The binder in this study covers a patch of an Escherichia UspA domain-containing protein where several β-strands lie between flanking helices and loops. The strands present histidine, tyrosine and small hydrophobic side chains, while the margins add glutamines and charged groups.

Target sequence: MYRNIVIPVNVFSRDDREQAFFHAQFFANVSSGHVHLLGFIPEYLRVLERGYISDMHRFKEALRGQAVCRLAHIAEQLVLPEGFIHTYVHFGTLPEGIKELAEQQLADVIVLGATQELGFIDMLRQFSVPLLVI

Starting binder, a nanobody (VHH): EVQLVESGGGVVQPGGSLRLSCAASGFTFDSFIMYWYRQAAGIERELIARIHHDGSAVYVDSVKGRFTISRDNSENTMYLQMNSLRAEDTGLYYCAAHDAGKPRLVDDLYWGQGTLVTVSS

Computed backbone of the complex, before any changes:
């Protein structure tokens, strides 16, 4: 029974959402489940890795502002009852964010898009939450 | 200003019961996801239960069937009914909260100060 579903979303990309959203909202609707959108921002990690920005706090806050707006718009693409879609902005690595949110929300399943980087999937398999790659 | 105040902790014998309360203020309680965490001596806080605005609750396996999380939105209060208590349930119990209506950081929870539960003979 899928009552808490985690879906990672690359906030500044338009790729690979349609199938993940279709299946996730179907499972949530039949289970009266909640969808938790984890908005991740790989652009922040690339800048941090390069060490190029002197004011990382200001840069992060600017990205946060943009990410909040984009994620709210992305969330409108899901058709679920009011209060059943939850959004989160995450600046860390994707596996870290997935694990943290899934533990916090006691997720039943994590839904990944087929075009997402899957190099971390073995690390996530050690985590007891089922993965669905679509 | 968001404030969370726990109460109801105490000393109880194994097999006994306690009811914890978390009084909330400074926010629209109905729109928040509420949590109970506990911290035993020498270990990190662990989630034990979560309740959404609609009363939907989930529990970690170690407390399923023994603990019940609930909320009274008219009183801005969350509860944890703890039955069949065991020595391993001893610890500090924390109330925590997330705003359900806005995008938020995963690790940006509001926290209470904790209430101590001791299960001993």
């Amino acid at each position: 029974m899928y009552r808490n579903i985690v879906i990672p979303v690359n906030v500044f990309s338009r790729d690979d959402r349609e199938q993940a959203f279709f299946h996730a909202q179907f499972f949530a609707n039949v289970s009266s489940g909640h969808v938790h959108l984890l908005g991740f921002i790989p652009e922040y990690l690339r800048v941090l890795e390069r060490g190029y920005i002197s004011d990382m706090h200001r840069f992060k806050e600017a990205l946060r502002g943009q990410a909040v707006c984009r994620l709210a718009h992305i969330a409108e693409q899901l058709v679920l009852p009011e209060g059943f879609i939850h959004t989160y902005v995450h600046f860390g690595t994707l596996p870290e964010g997935i694990k943290e949110l899934a533990e916090q929300q006691l997720a039943d399943v994590i839904v990944l898009g087929a075009t997402q980087e899957l190099g971390f999937i073995d690390m996530l398999r050690q985590f007891s939450v089922p993965l669905l790659v679509i | 200003e968001v404030q969370l105040v726990e109460s109801g902790g105490g000393v109880v014998q194994p097999g006994g019961s306690l009811r914890l309360s978390c009084a909330a203020s400074g926010f629209t309680f109905d729109s928040f996801i509420m949590y109970w965490y506990r911290q035993a001596a020498g270990i990190e806080r662990e989630l034990i239960a979560r309740i959404h605005h609609d009363g939907s609750a989930v529990y970690v396996d170690s407390v399923k069937g023994r603990f019940t999380i609930s909320r009274d939105n008219s009183e801005n209060t969350m509860y944890l009914q703890m039955n069949s208590l065991r020595a391993e349930d001893t610890g500090l119990y924390y109330c925590a909260a997330h705003d359900a209506g806005k995008p938020r950081l995963v690790d940006d929870l509001y926290w209470g100060q904790g209430t101590l539960v001791t299960v001993s003979s």

Residues are numbered sequentially along each chain, not by an antibody scheme. All structures and binding outcomes here are computed, and none has been tested experimentally. Each mutant is built on the best design so far, called the incumbent, and compared with it. Replacements always lie in the binder, whose recognition loops are CDR1, CDR2 and CDR3.

## Mutant 1: Leu105Val

Leu105Val shortens a hydrophobic side chain in CDR3. The starting binder cannot be placed reliably on the target, so the leucine's partners are unknown. Relative to the incumbent, predicted binding deteriorates. The mutant's placement is also uncertain, leaving no structural explanation.

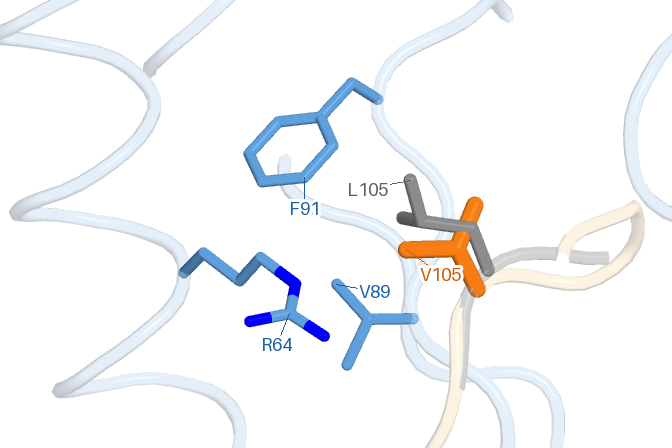
Leu105Val, with the old side chain in gray, the new one in orange, and target Arg64, Val89 and Phe91 in blue. Each close-up shows one of several predicted models, with close polar atoms joined by dashes; the discussion ignores those that don't recur across predictions.

## Mutant 2: Ile33Asn and Val106Pro

Ile33Asn makes a CDR1 position polar, and Val106Pro constrains the CDR3 backbone. Neither old residue has known contacts. In the model, the pair seems to hurt binding. No dependable binding geometry emerges to show why.

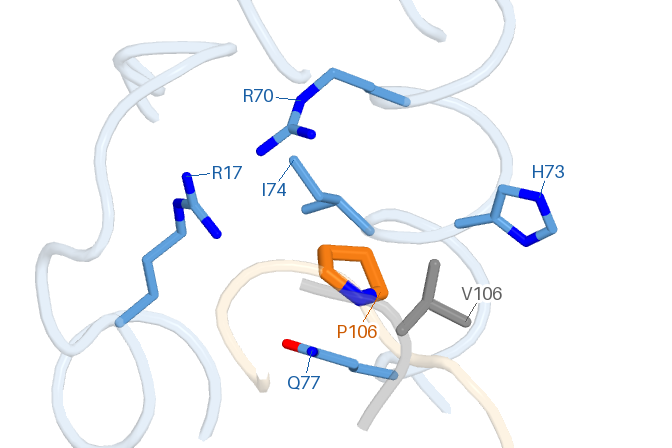
Val106Pro, with the old binder superimposed on the new pose, beside target Arg17, Arg70, His73, Ile74 and Gln77.

## Mutant 3: His52Phe and Val106Pro

Val106Pro now accompanies His52Phe in CDR2, where the histidine's partners are likewise unknown. Swapping in both is predicted to leave a weaker binder. The complex remains ill defined, and neither replacement can be singled out.

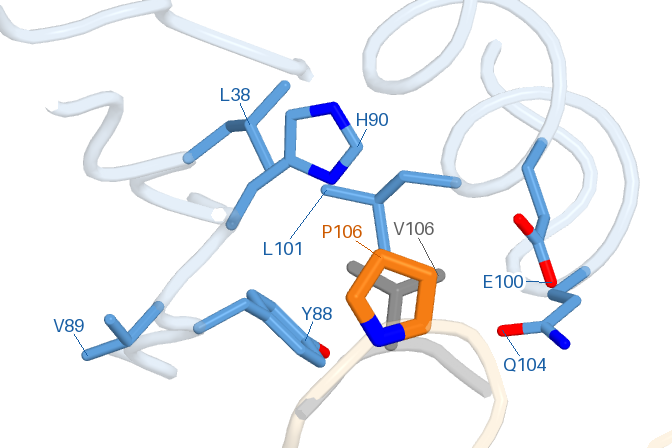
Val106Pro near target Leu38, Tyr88, Glu100 and Leu101.

## Mutant 4: Val106Pro

Val106Pro comes alone, again on the unplaced starting binder. Against the incumbent, this mutant is expected to bind more weakly. Proline is therefore unfavorable by itself in this background, though no trustworthy contacts say why. The starting design remains the incumbent.

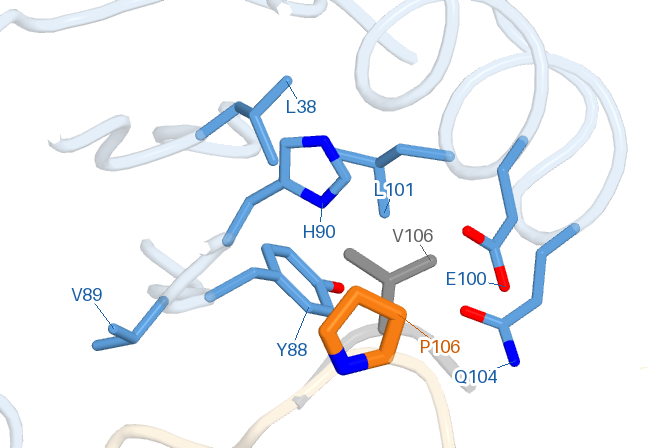
Val106Pro with target Tyr88, Val89, His90 and Gln104.

## Mutant 5: Pro103Val and Asp107Asn

Pro103Val frees the CDR3 backbone from a proline ring, and Asp107Asn removes a negative charge. Neither old residue has assignable partners. With both replacements, the complex is predicted to be more stable, and the mutant becomes the incumbent.

The binder now adopts a well-defined position. Its Val103 rests against target Val68, Thr87, Tyr88 and Val89, and its Asn107 hydrogen-bonds to target Glu100. Valine may help the loop lie along the target strand, while asparagine may avoid repulsion from the glutamate. Their contributions cannot be separated.

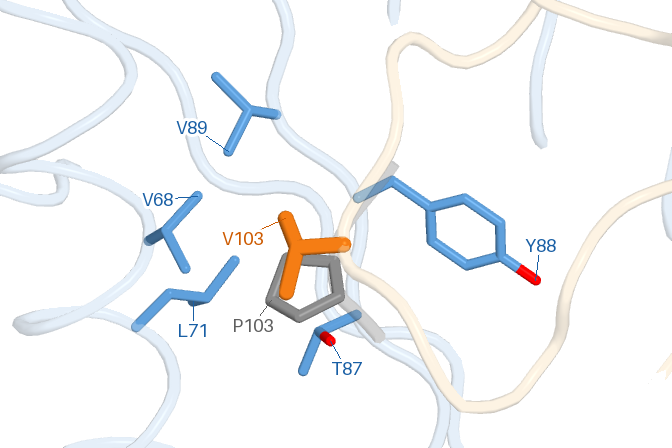
Pro103Val among target Val68, Leu71, Thr87, Tyr88 and Val89.

## Mutant 6: His52Phe

His52Phe replaces a histidine that hydrogen-bonds to target His34 and lies against both His34 and His86. Predicted binding improves, and the replacement is carried forward.

Phe52 gives up the hydrogen bond but keeps both neighbors and also reaches target His36. Broader ring contact with this histidine cluster probably outweighs the lost polar bond.

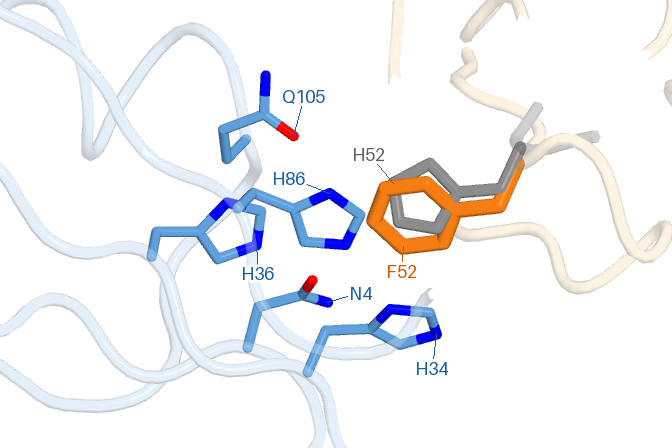
His52Phe facing target His34, His36 and His86.

## Mutant 7: Phe52Ser and Val103Tyr

Phe52Ser removes the ring from those three histidines, while Val103Tyr enlarges the residue touching target Val68, Thr87, Tyr88 and Val89. The pair seems to hurt modeled binding and is discarded.

Ser52 only grazes target His34, and Tyr103 retains only target Val68. Binder Arg50 gains contact with target Gln105, but binder Val60 leaves target Leu106. Serine is plausibly too small for its site and tyrosine too bulky, though either could dominate.

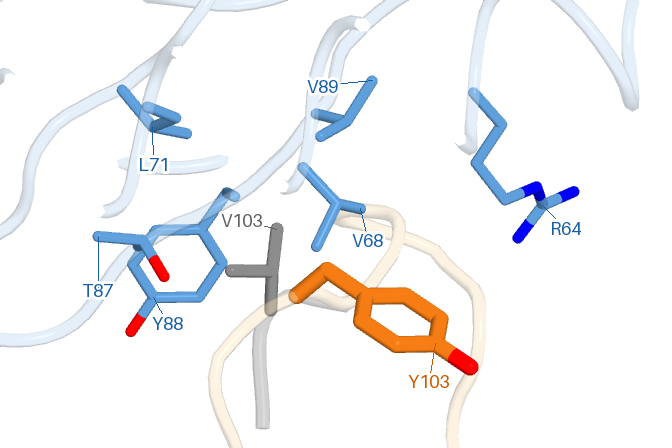
Val103Tyr beside target Val68, Thr87, Tyr88 and Val89.

## Mutant 8: Phe52Met and His98Glu

Phe52Met puts a flexible chain against the histidine cluster. His98Glu replaces a CDR3 residue that only brushes target Tyr88, Gln104 and Gln105. Swapping in both gives a stronger predicted binder, the new incumbent.

Glu98 hydrogen-bonds to all three of those residues and lies against the tyrosine, whereas Met52 loses target His36. Target Gln104 gains bonds to binder Tyr35 and the Asn107 backbone while losing one to the Val106 backbone, and binder Val103 slips off target Tyr88. The new polar network likely drives the gain, although glutamate is not tested alone.

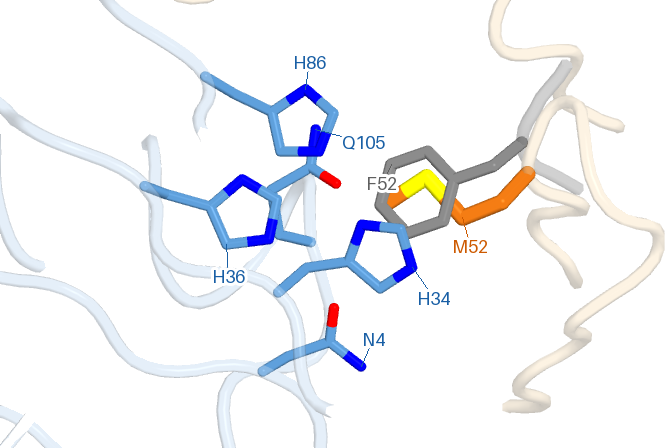
Phe52Met against target His34, His36 and His86.

## Mutant 9: Val58Asn and Leu105Arg

Val58Asn alters a CDR2 contact with target Leu106. Leu105Arg puts a charge where leucine meets target Arg64, Val89 and Phe91. Against the incumbent, the mutant is predicted to bind far more weakly.

Asn58 keeps the leucine contact and hydrogen-bonds to target Asn4. Arg105 forms a salt bridge with target Glu61, but it leaves both hydrophobic partners and sits close to the like-charged target Arg64. Binder Glu98 also loses target Tyr88, and binder Val60 loses target Leu106. Together, these costs may outweigh the new bonds.

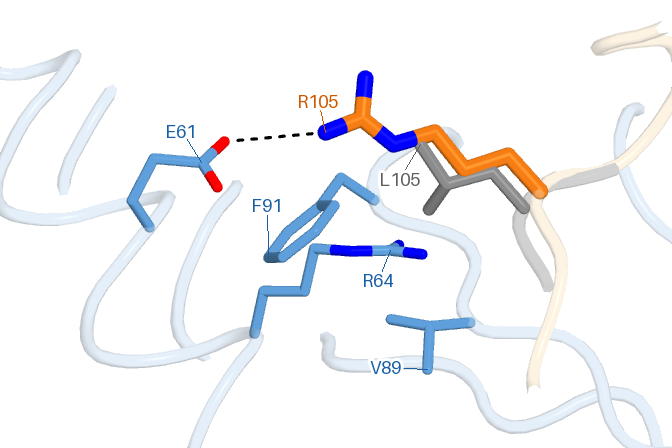
Leu105Arg near target Glu61, Arg64, Val89 and Phe91.

## Mutant 10: Met52Phe and Val58Asp

Met52Phe restores the ring where methionine touches target His34 and His86, and Val58Asp places an acid where valine touches target Leu106. With both, the complex is expected to be more stable, and the pair is kept.

Phe52 regains target His36. Asp58 stays against Leu106, adding a salt bridge to target Arg3 and a hydrogen bond to target Asn4, and the binder's Ala57 backbone also bonds to Arg3. Binder His53 loses a hydrogen bond to target Gly83, and binder Val60 leaves Leu106. Charge pairing and ring contact may both contribute to the gain.

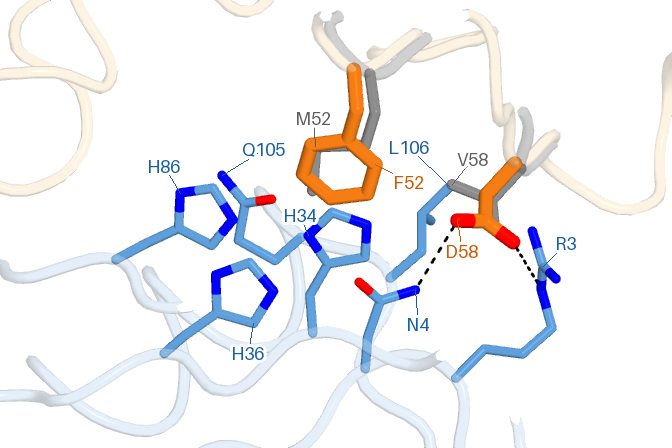
Met52Phe and Val58Asp with target Arg3, Asn4, His34, His36, His86 and Leu106.

## Mutant 11: Tyr35Thr and Phe52His

Tyr35Thr shortens a CDR1 residue that hydrogen-bonds to target Gln104 and Gln105, and Phe52His changes the ring spanning the three histidines. Relative to the incumbent, predicted binding deteriorates sharply.

Thr35 makes no lasting contact, and His52 touches only target His34. Binder Glu98 and Val106 both lose target Tyr88, a cost that new contacts from binder Arg50 and Val103 apparently fail to offset. Threonine is probably too short to reach the glutamines, compounding the disadvantage already seen for histidine.

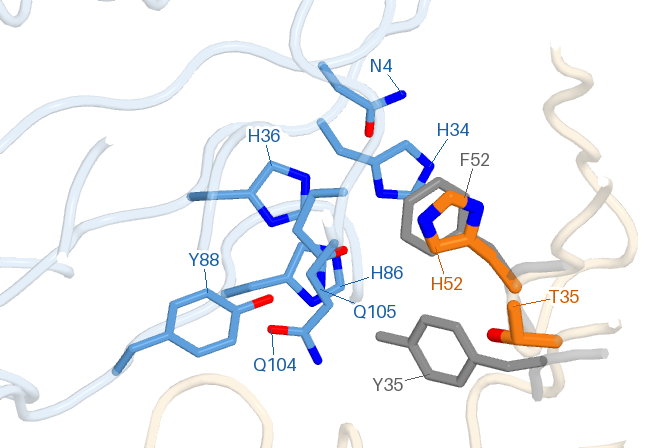
Phe52His and Tyr35Thr with target His34, His36, His86, Gln104 and Gln105.

## Mutant 12: Val106Pro

Val106Pro returns, now with the valine nestled against target Tyr88, Glu100 and Leu101. In the model it seems neutral for binding, and the incumbent stays.

Pro106 keeps only Tyr88, which binder Val103 now touches too, perhaps in compensation. Comparison with mutant 4 shows that a replacement's effect can depend on the surrounding sequence.

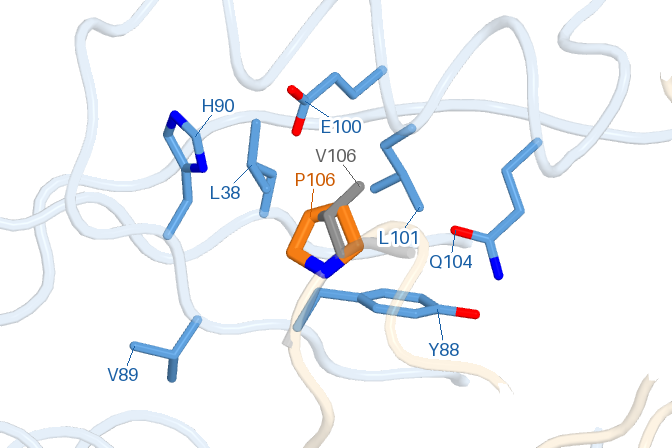
Val106Pro beside target Tyr88, Glu100, Leu101 and Gln104.

## Mutant 13: Leu105Arg

Leu105Arg alone replaces a leucine that now contacts target Val89 and Phe91. The swap is predicted to leave an about equally good binder and is not adopted.

Arg105 retains Phe91 and lies near target Arg64, with no evident net penalty. The large loss in mutant 9 may therefore reflect Asn58, the combination or the different background.

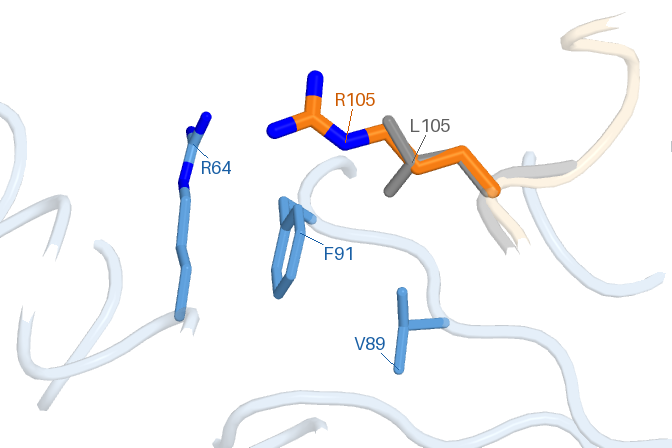
Leu105Arg with target Arg64, Val89 and Phe91.

## Mutant 14: Ile33Tyr and Asn107Ser

Ile33Tyr enlarges a residue that scarcely reaches target His86 and Tyr88. Asn107Ser shortens one whose backbone bonds to target Gln104. Against the incumbent, the mutant's computed binding is far weaker.

Tyr33 contacts and hydrogen-bonds to target His86, and Ser107 bonds to target Glu100 instead of Gln104. Binder Arg50 loses its bond to target Asn4, and binder Glu98 no longer lies against Tyr88. The new contacts may disturb better ones, but neither replacement is isolated.

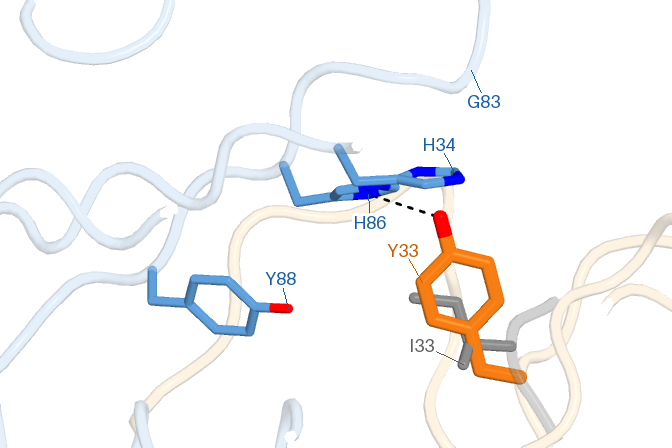
Ile33Tyr near target His34, Gly83, His86 and Tyr88.

## Mutant 15: Asp58Val and Leu105Gly

Asp58Val removes the acid engaging target Arg3, Asn4 and Leu106, while Leu105Gly deletes the side chain on target Val89 and Phe91. With both, the complex is predicted to be much less stable.

Val58 retains only Leu106, and Gly105 merely skims target Tyr88 and Val89. Binder Val60 and Val103 recover contacts, but binder Glu98 loses its packing against Tyr88. The lost salt bridge, reduced hydrophobic cover and a looser loop could all contribute.

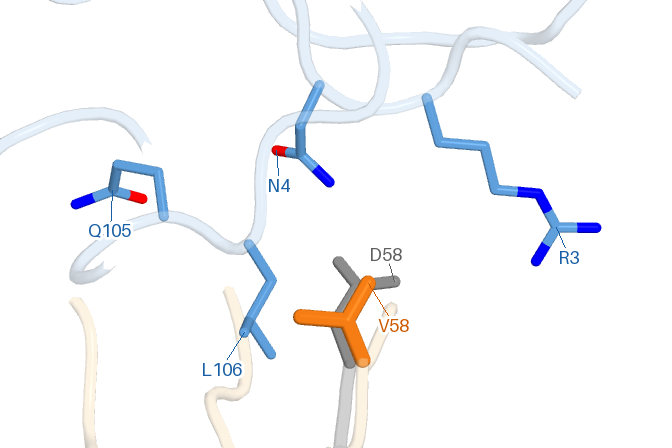
Asp58Val beside target Arg3, Asn4, Gln105 and Leu106.

## Mutant 16: Tyr35Phe and Asp58Glu

Tyr35Phe removes the hydroxyl that bonds to target Gln104 and Gln105, and Asp58Glu lengthens the acid held by target Arg3 and Asn4. Predicted binding deteriorates, so the incumbent stands.

Phe35 still rests on Gln104, and Glu58 keeps the salt bridge, but the hydrogen bonds to Asn4 and both glutamines disappear. So do those from binder Arg50 to target Gln105 and binder Ala57 to target Arg3. Even conservative replacements seem costly where hydrogen bonds need particular atoms at particular distances.

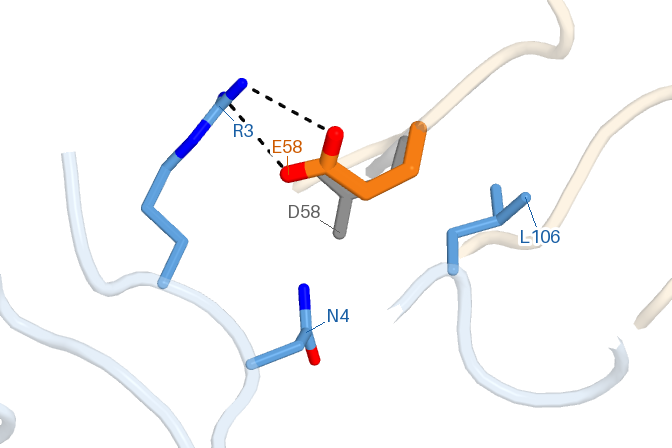
Asp58Glu with target Arg3, Asn4 and Leu106.

## What the predictions favor

The best design is mutant 10, which carries His52Phe, Val58Asp, His98Glu, Pro103Val and Asp107Asn. Its predicted binding is far better than that of the start, and its interface is modeled with confidence.

Final sequence: EVQLVESGGGVVQPGGSLRLSCAASGFTFDSFIMYWYRQAAGIERELIARIFHDGSADYVDSVKGRFTISRDNSENTMYLQMNSLRAEDTGLYYCAAEDAGKVRLVNDLYWGQGTLVTVSS

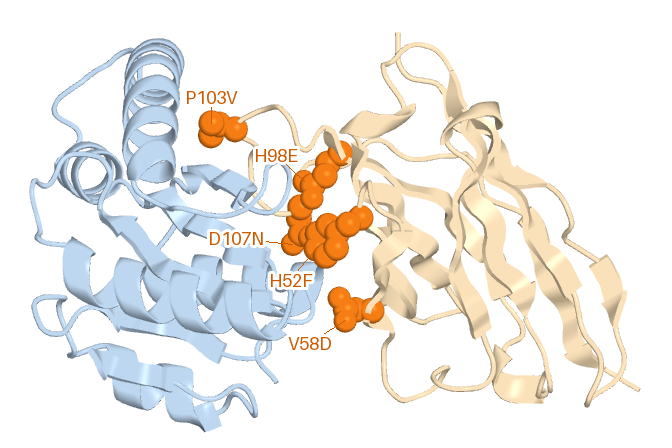
The final complex, with the target in pale blue, the binder in pale orange and side chains that differ from the start as orange spheres.

At the center, the predictions favor a polar network: binder Tyr35 and Glu98 bond to target Gln104 and Gln105, Glu98 also holds target Tyr88, and binder Arg50 links target Asn4 and Gln105. In CDR2, they favor phenylalanine at position 52 against the target's three histidines, with methionine workable, and a short acid at 58 beside target Arg3 and Asn4.

In CDR3, the favored design has a compact hydrophobic residue at 103 and a neutral amide at 107, while the backbone of binder Arg104 pairs with target Thr87 and Val89. Binder Leu105 and Val106 add hydrophobic contact, although in this interface they individually tolerate arginine and proline, respectively.

The combinations to avoid shrink binder positions 35, 52 or 105, put tyrosine at 33 or 103, or sacrifice the hydrogen bonds of Tyr35 and Asp58. Most of that evidence comes from paired replacements, so it speaks more firmly for preserving the whole network than for the value of any single contact.